User: What surface does this 93-residue minibinder cover on its target, a DUF1971 domain-containing protein from uncultured Roseobacter sp.?

Target: MPEGLQKYRETPPFTADDVPPSLLRDHATKEGVWACVCVTDGRISLHIVDDDVEQMHELSSGEKYLVAPMLRHRVALSEDAVFHIEFLQKALESDDDPHD

Starting binder: QFYLSEEEKKKKLKKIIRRFKTELPVFLEIGVSEKEIKEVLEEYKKMFKAVIGNEPINVVFFPEKGKLVEEFPGGISIDELIKKVKEFLKQNQ

Backbone model:
């Protein structure tokens, strides 16, 4: 987990039977919202879409992928996939603006 | 005969409510159009009505950070629930 991000929301586990359909279509988080895709069983194909370039990252059990705000993407699941999403934001910068 | 047992109705209703509550936090975090919100909520309305018709339900939904405690004593109609959720999602886009 990169430094400076704090989780503020976590979804319950999703399976092929109950994954929200909006996650299977191209979508992006709002500005300032990071999404960590966390796979606990099976496999997920995470498709990152950036203009004319599409990259695929396969995630297996125990693997995570951090999606930056506003980056378009979608997921595809194997039949036995189980995953959840953690939503994160940058911590308030009151006293930690200097890095040391 | 198309009647569901009370046990089957309760089980199906629980699944629909779980899916509904799971999708709401996702909508708060991703950008969805008003059209997509309407389409998804119409699908949920149809799913609810297929199981319970126009019977009222008790439901709690999570408008921010996955938590809201809003209870409807005596229940709420599906039409009114969908209206309240739609208004909430529009206000929090």
């Amino acid at each position: 987990m990169p430094e400076g991000l704090q989780k503020y929301r976590e979804t319950p586990p999703f399976t092929a039977d109950d994954v929200p359909p909006s996650l299977l279509r191209d979508h992006a988080t709002k500005e300032g919202v990071w999404a960590c895709v966390c796979v606990t069983d099976g496999r997920i194909s995470l498709h990152i879409v950036d203009d004319d370039v599409e990259q695929m990252h396969e995630l297996s059990s125990g693997e995570k992928y951090l999606v930056a705000p506003m980056l378009r993407h979608r997921v595809a699941l194997s039949e036995d996939a189980v995953f959840h999403i953690e939503f994160l934001q940058k911590a308030l910068e009151s006293d930690d603006d200097p890095h040391d | 005969q198309f009647y569901l047992s009370e046990e089957e109705k309760k089980k199906k209703l629980k699944k629909i409510i779980r899916r509904f509550k799971t999708e709401l936090p996702v909508f708060l975090e991703i950008g969805v159009s008003e059209k997509e919100i309407k389409e998804v909520l119409e699908e949920y309305k149809k799913m609810f009505k297929a199981v319970i018709g126009n019977e009222p339900i008790n439901v709690v939904f999570f408008p921010e950070k996955g938590k809201l405690v809003e209870e409807f004593p005596g229940g709420i109609s599906i039409d009114e629930l969908i209206k309240k959720v739609k208004e909430f999602l529009k206000q929090n886009q």

Reply: Its first helix and the following loop cover the target's strand residues Y8, R9 and F87, a nonpolar patch of F14, P20 and L23, and the loop from H27 to K30. Its second helix reaches target R25. Every structure and outcome here is computed, and none comes from an assay. Each candidate is compared with its parent, the best design so far.

User: What does the binder replacement R19→M do to predicted binding?

Reply: Improvement. In helix 1, arginine only grazes target P21, whereas methionine rests against target D18. Binder E39 also gains a salt bridge to target R25, and binder Y44 meets target P21, so the uncharged side chain may let both helices settle better. This becomes the parent.

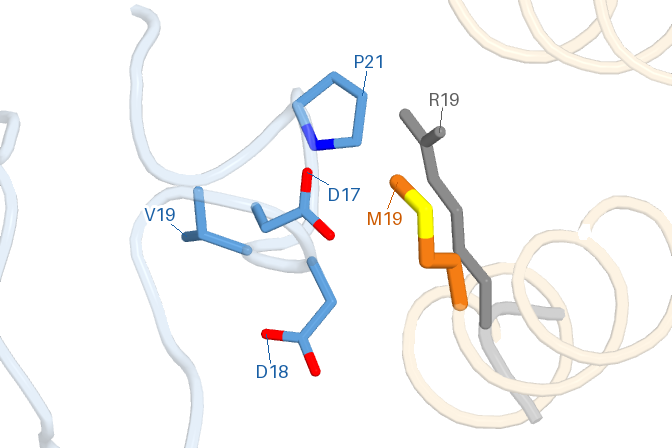
R19→M beside target D17, D18, V19 and P21, with the old side chain gray, the new orange and target residues blue. The close-ups each come from a single predicted structure, whose polar contacts are dashed; the text counts only contacts that most of the models share.

User: Does T22→G/G31→D/V60→E strengthen, weaken or preserve binding?

Reply: It weakens it greatly, by this estimate. In the parent, T22 touches target P12 and F14, loop residue G31 bonds to the backbone of target A28, and V60 has no steady target partner. The candidate cannot be placed reliably, so the cause is unclear.

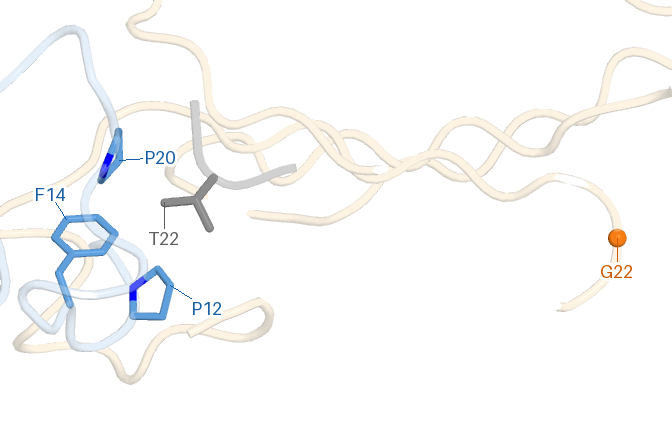
T22→G overlaid on the parent's pose, near target P12, F14 and P20.

User: I need something at least as good as the parent. Does T22→G alone qualify?

Reply: Yes, it roughly matches it in prediction. Glycine only skims target P12, F14 and P20, so threonine's packing seems dispensable. The previous loss probably involves the other replacements. The parent stays.

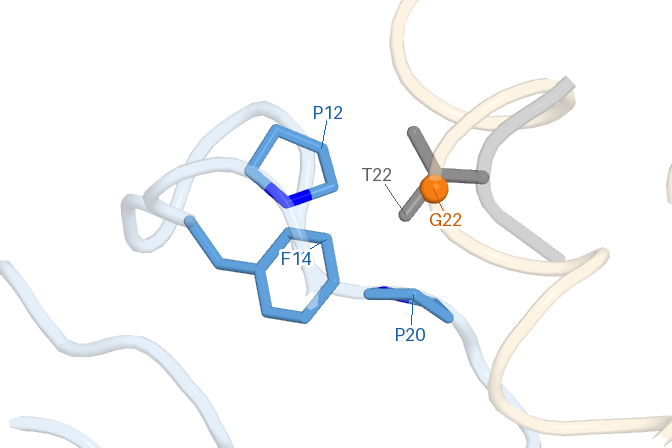
T22→G beside target P12, F14 and P20.

User: Does E23→I/L28→F/E29→D bind more tightly than the parent?

Reply: No, far less tightly, as modelled. The parent's E23 hydrogen-bonds to target S22, its L28 backbone bonds to target K30, and its E29 engages target Y8, R9, K30 and F87. Isoleucine cannot form side-chain hydrogen bonds and aspartate has less reach, but without a dependable pose these are only possible causes.

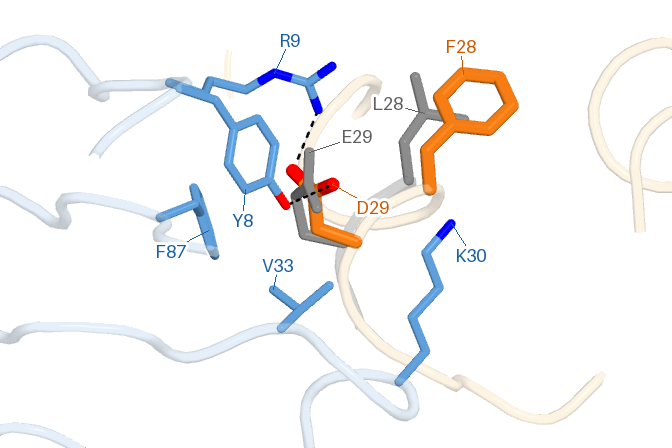
E29→D and L28→F near target Y8, R9, K30 and F87.

User: In which direction does T22→S/L28→E/E29→D push binding?

Reply: Sharply downward, in prediction. Binder S22 and E28 preserve the old contacts, and D29 still bonds to target Y8, but the salt bridge to target R9 disappears. Aspartate, one carbon shorter, may be unable to serve both partners, though its effect is not isolated.

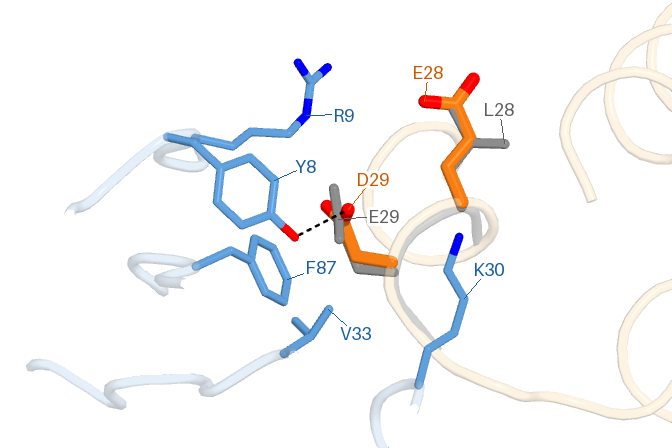
E29→D and L28→E near target Y8, R9, K30 and F87.

User: Does M19→R/G31→P/V40→I reduce affinity?

Reply: Yes, predicted affinity drops steeply, and no reliable pose emerges. This undoes the helpful methionine and enlarges binder V40, which lies against target R25. Proline also lacks an amide hydrogen and restricts the backbone, which could disrupt the loop's bond to target A28.

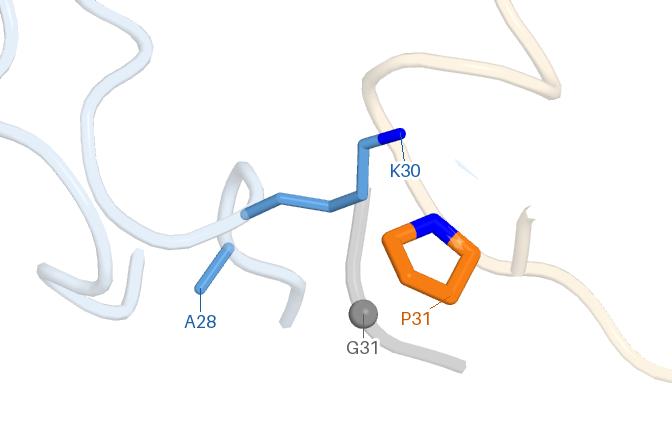
G31→P beside target A28 and K30.

User: How would you sum up the effect of T22→I/E36→H/V40→Y?

Reply: A large predicted decline. Binder I22 still meets target P12 and F14, and E36 has little contact to lose. However, binder Y40 loses valine's contact with target R25, while binder K15 and Y44 let go of target D17 and P21, respectively. Added bulk may shift the helices.

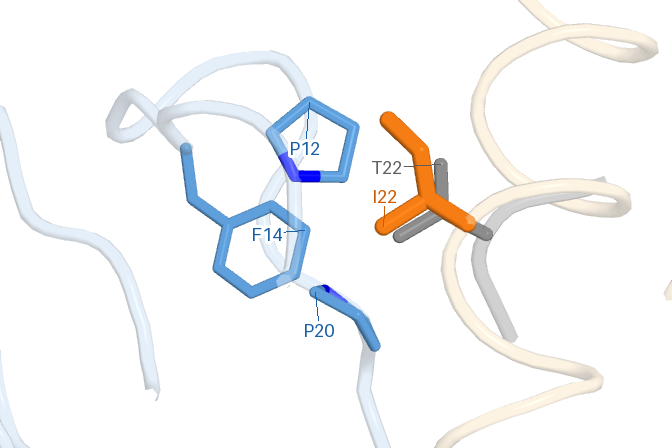
T22→I beside target P12, F14 and P20.

User: What is your best estimate for K14→Q/P25→I/E80→D?

Reply: It strengthens binding, by this estimate. Binder positions 14 and 80 make no steady target contact before or after, while I25 lies against target R9 as proline does. Removing a proline may steady helix 1, but the contacts do not explain the gain. All three replacements carry forward.

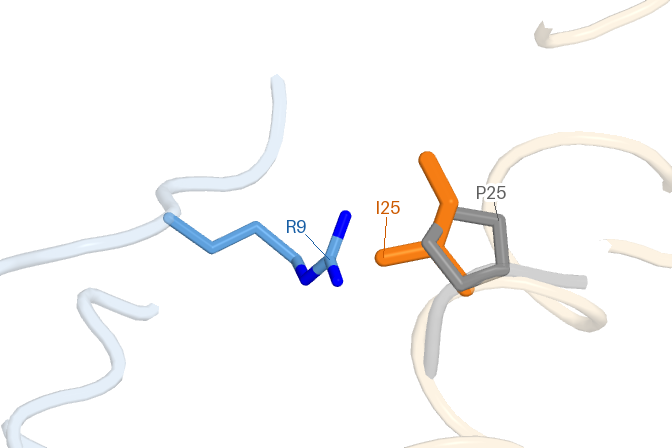
P25→I beside target R9.

User: Is M19→L/E29→R/E64→R at least as good as this parent?

Reply: No, it is predicted to fall far short. The parent's M19 touches target D18, and both its E29 and its loop residue E64 form salt bridges with target R9. Two arginines would plausibly repel that residue, although there is no trustworthy pose to confirm it.

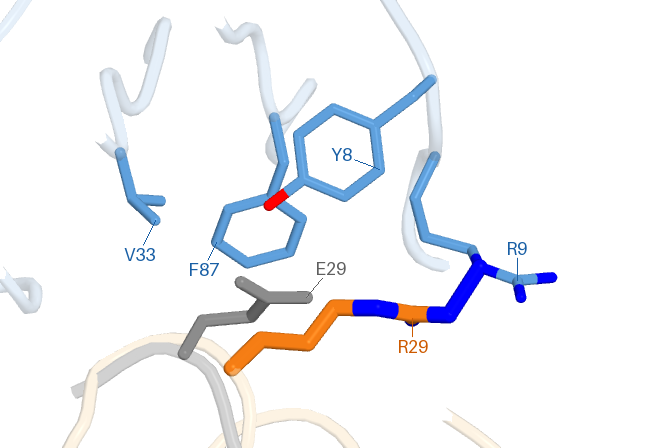
E29→R near target Y8, R9, V33 and F87.

User: Does Y44→V give tighter binding?

Reply: No, much looser binding is expected. Tyrosine reaches from helix 2 to target P21, and valine does not. Binder links to target D17, R25 and the S22 backbone also vanish. Aromatic rings stack well against proline, so this contact may position the wider interface.

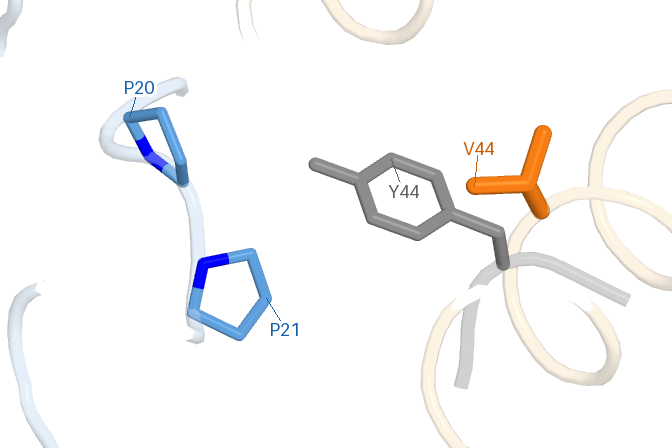
Y44→V beside target P20 and P21.

User: Which way does E29→W move binding?

Reply: Far downward, as computed. Tryptophan keeps the backbone bond to target K30 and lies against target R9 and F87, but loses the hydrogen bond to target Y8 and the salt bridge. Binder I25 also leaves target R9. Bulk apparently cannot substitute for glutamate's polar bonds.

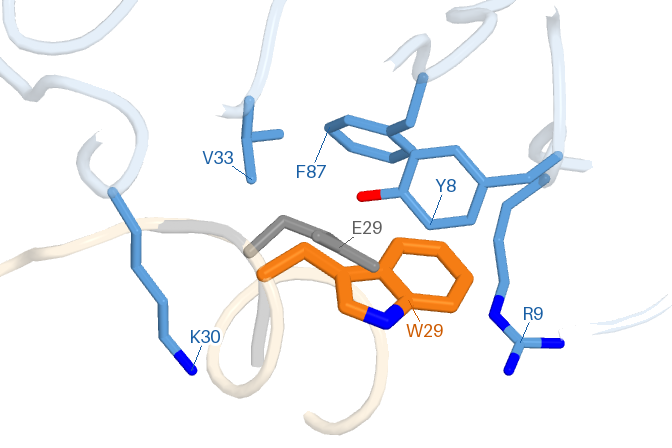
E29→W among target Y8, R9, K30 and F87.

User: Does E29→F lower affinity?

Reply: Yes, modelled affinity falls heavily. No convincing pose forms, but phenylalanine can neither hydrogen-bond to target Y8 nor balance the charge of target R9, which again suggests this site prefers glutamate.

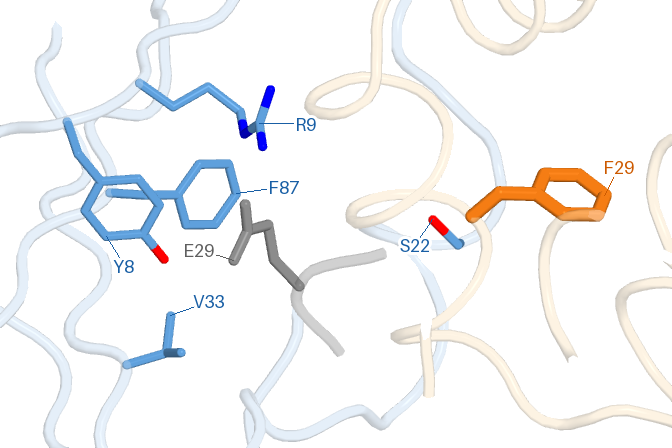
E29→F overlaid on the parent's pose, near target Y8, R9 and F87.

User: Briefly, what is the binding consequence of K15→F/F27→L/G31→D?

Reply: Essentially none is predicted. Binder F15 gives up the salt bridge to target D17 but still touches target D18, and binder L27 draws back from target S22. Binder D31 retains the backbone bond to target A28, so glycine seems unnecessary there. New packing against target P20 and R9 may offset the losses. The parent is unchanged.

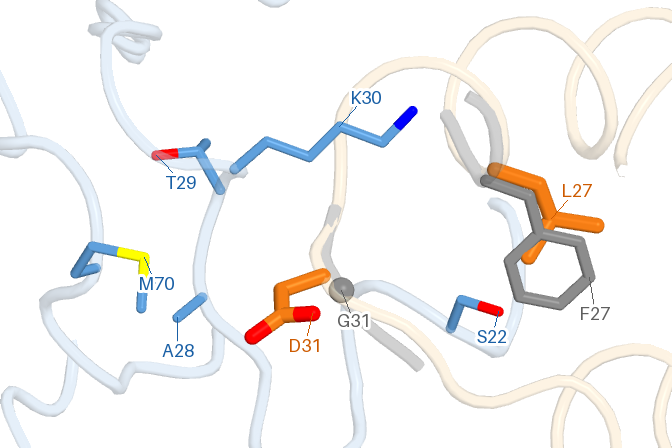
G31→D and F27→L near target S22, A28, T29 and K30.

User: Would E23→K/E39→P/E43→R strengthen, weaken or preserve binding?

Reply: It weakens it severely, by this estimate. The parent's E23 bonds to target S22, while its E39 and E43 both pair with target R25. The candidate has no credible placement. Losing both acids near that arginine is a plausible cause, as is a proline distorting helix 2.

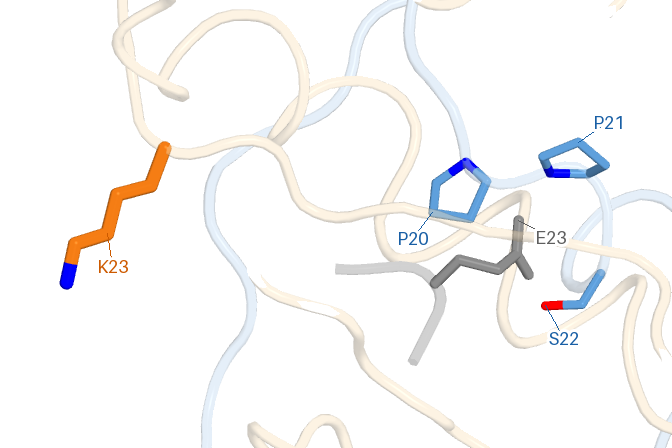
E23→K overlaid on the parent's pose, near target P20, P21 and S22.

User: Does I30→T/E39→Q/N92→L clear the bar set by the parent?

Reply: No, it misses by a wide predicted margin. In the binder's loop, the smaller, more polar T30 keeps target A28 and T29 but loses H27. Binder Q39 forfeits the salt bridge to target R25, and binder L92, in helix 3, loses the hydrogen bond to target K30. Any of these could contribute.

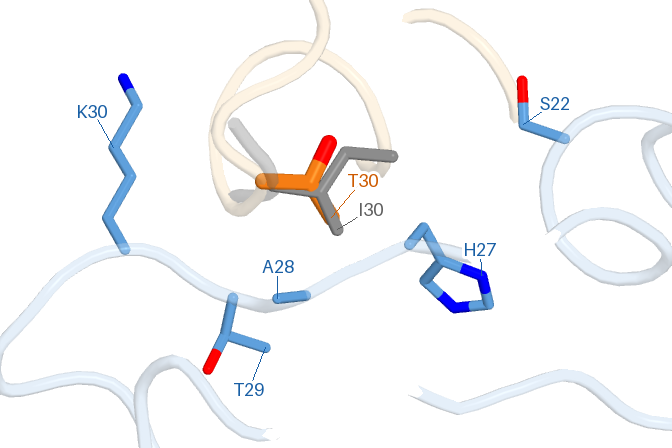
I30→T beside target H27, A28 and T29.

User: Does K15→L/E36→R/Y44→E hold the target more tightly?

Reply: No, far less tightly in prediction, with no dependable pose. Leucine cannot keep lysine's salt bridge to target D17, and binder E36 is only a marginal contact. Removing the ring that rests on target P21 is a likely contributor, given Y44→V.

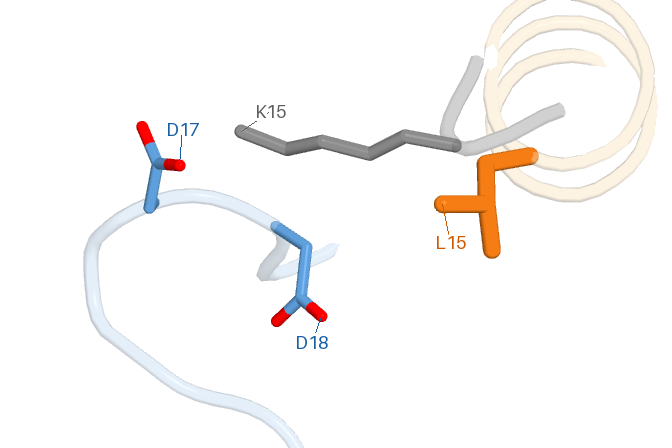
K15→L overlaid on the parent's pose, near target D17 and D18.

User: In which direction does T22→G/F27→L/V69→K push binding?

Reply: Upward, as modelled. Binder G22 and L27 only brush target residues that their predecessors press against, F14 and P20 for the first and S22 for the second. Binder position 69 has no steady contact either way. Elsewhere, binder R18 pairs with target D18, and binder M19 and I25 reach target P21 and T11, respectively, while some polar links to target D17, S22 and R25 lapse. Smaller side chains may let helix 1 reseat, but no single replacement earns the credit. All three enter the parent.

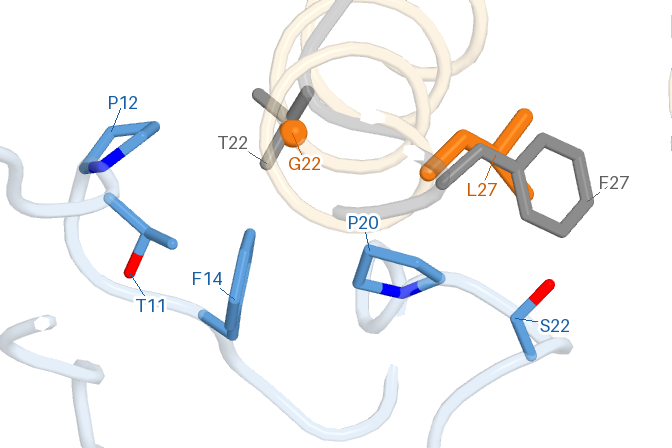
T22→G and F27→L near target T11, F14, P20 and S22.

User: Does G22→I/E23→D/E43→K reduce affinity?

Reply: Yes, a large reduction is predicted. Binder I22 adds packing against target P12, F14 and P20, but binder D23 loses the hydrogen bond to target S22, and binder K43 loses the salt bridge to target R25. Those losses may outweigh the packing, or isoleucine may displace the helix.

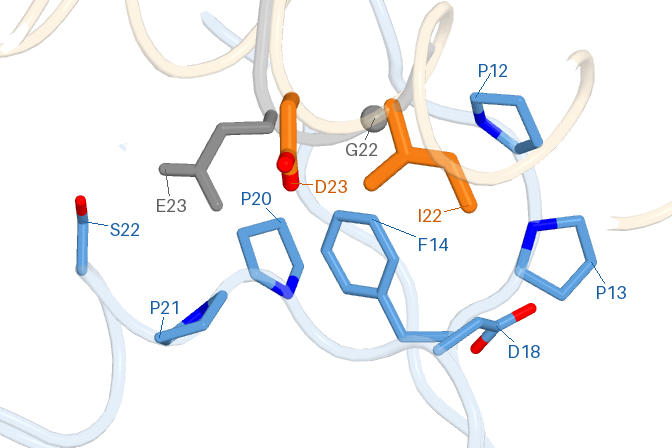
G22→I and E23→D near target P12, F14, P20 and S22.

User: Which design comes out best overall?

Reply: The one carrying K14→Q/R19→M/T22→G/P25→I/F27→L/V69→K/E80→D, which is predicted to bind far better than the start and has a confidently modelled interface.

Final binder: QFYLSEEEKKKKLQKIIRMFKGELIVLLEIGVSEKEIKEVLEEYKKMFKAVIGNEPINVVFFPEKGKLKEEFPGGISIDDLIKKVKEFLKQNQ

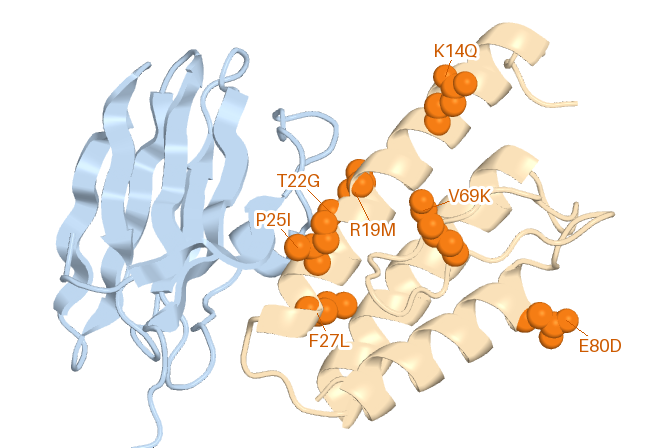
The final complex, with the target pale blue, the binder pale orange and side chains that differ from the start as orange spheres.

User: What does this target want from a binder?

Reply: The predictions favor glutamate at binder position 29, serving target Y8 and R9, methionine over arginine at 19, and tyrosine over valine at 44. Single replacements support each, although Y44's contact with target P21 is not evident in the final model.

Less directly, they favor binder E23 for target S22, an acid at binder position 43 for target R25, and binder R18 for target D18. Nonpolar binder residues I25, V26 and I30 supply packing, while the binder backbone at 28, 29 and 31 bonds to target K30 and A28. Binder positions 22 and 27 tolerate smaller side chains.

The predictions argue against aromatic residues at binder position 29. Shortening or reversing the interface glutamates, isoleucine at 22, and proline at 31 or 39 also look risky, though these appear only alongside other replacements.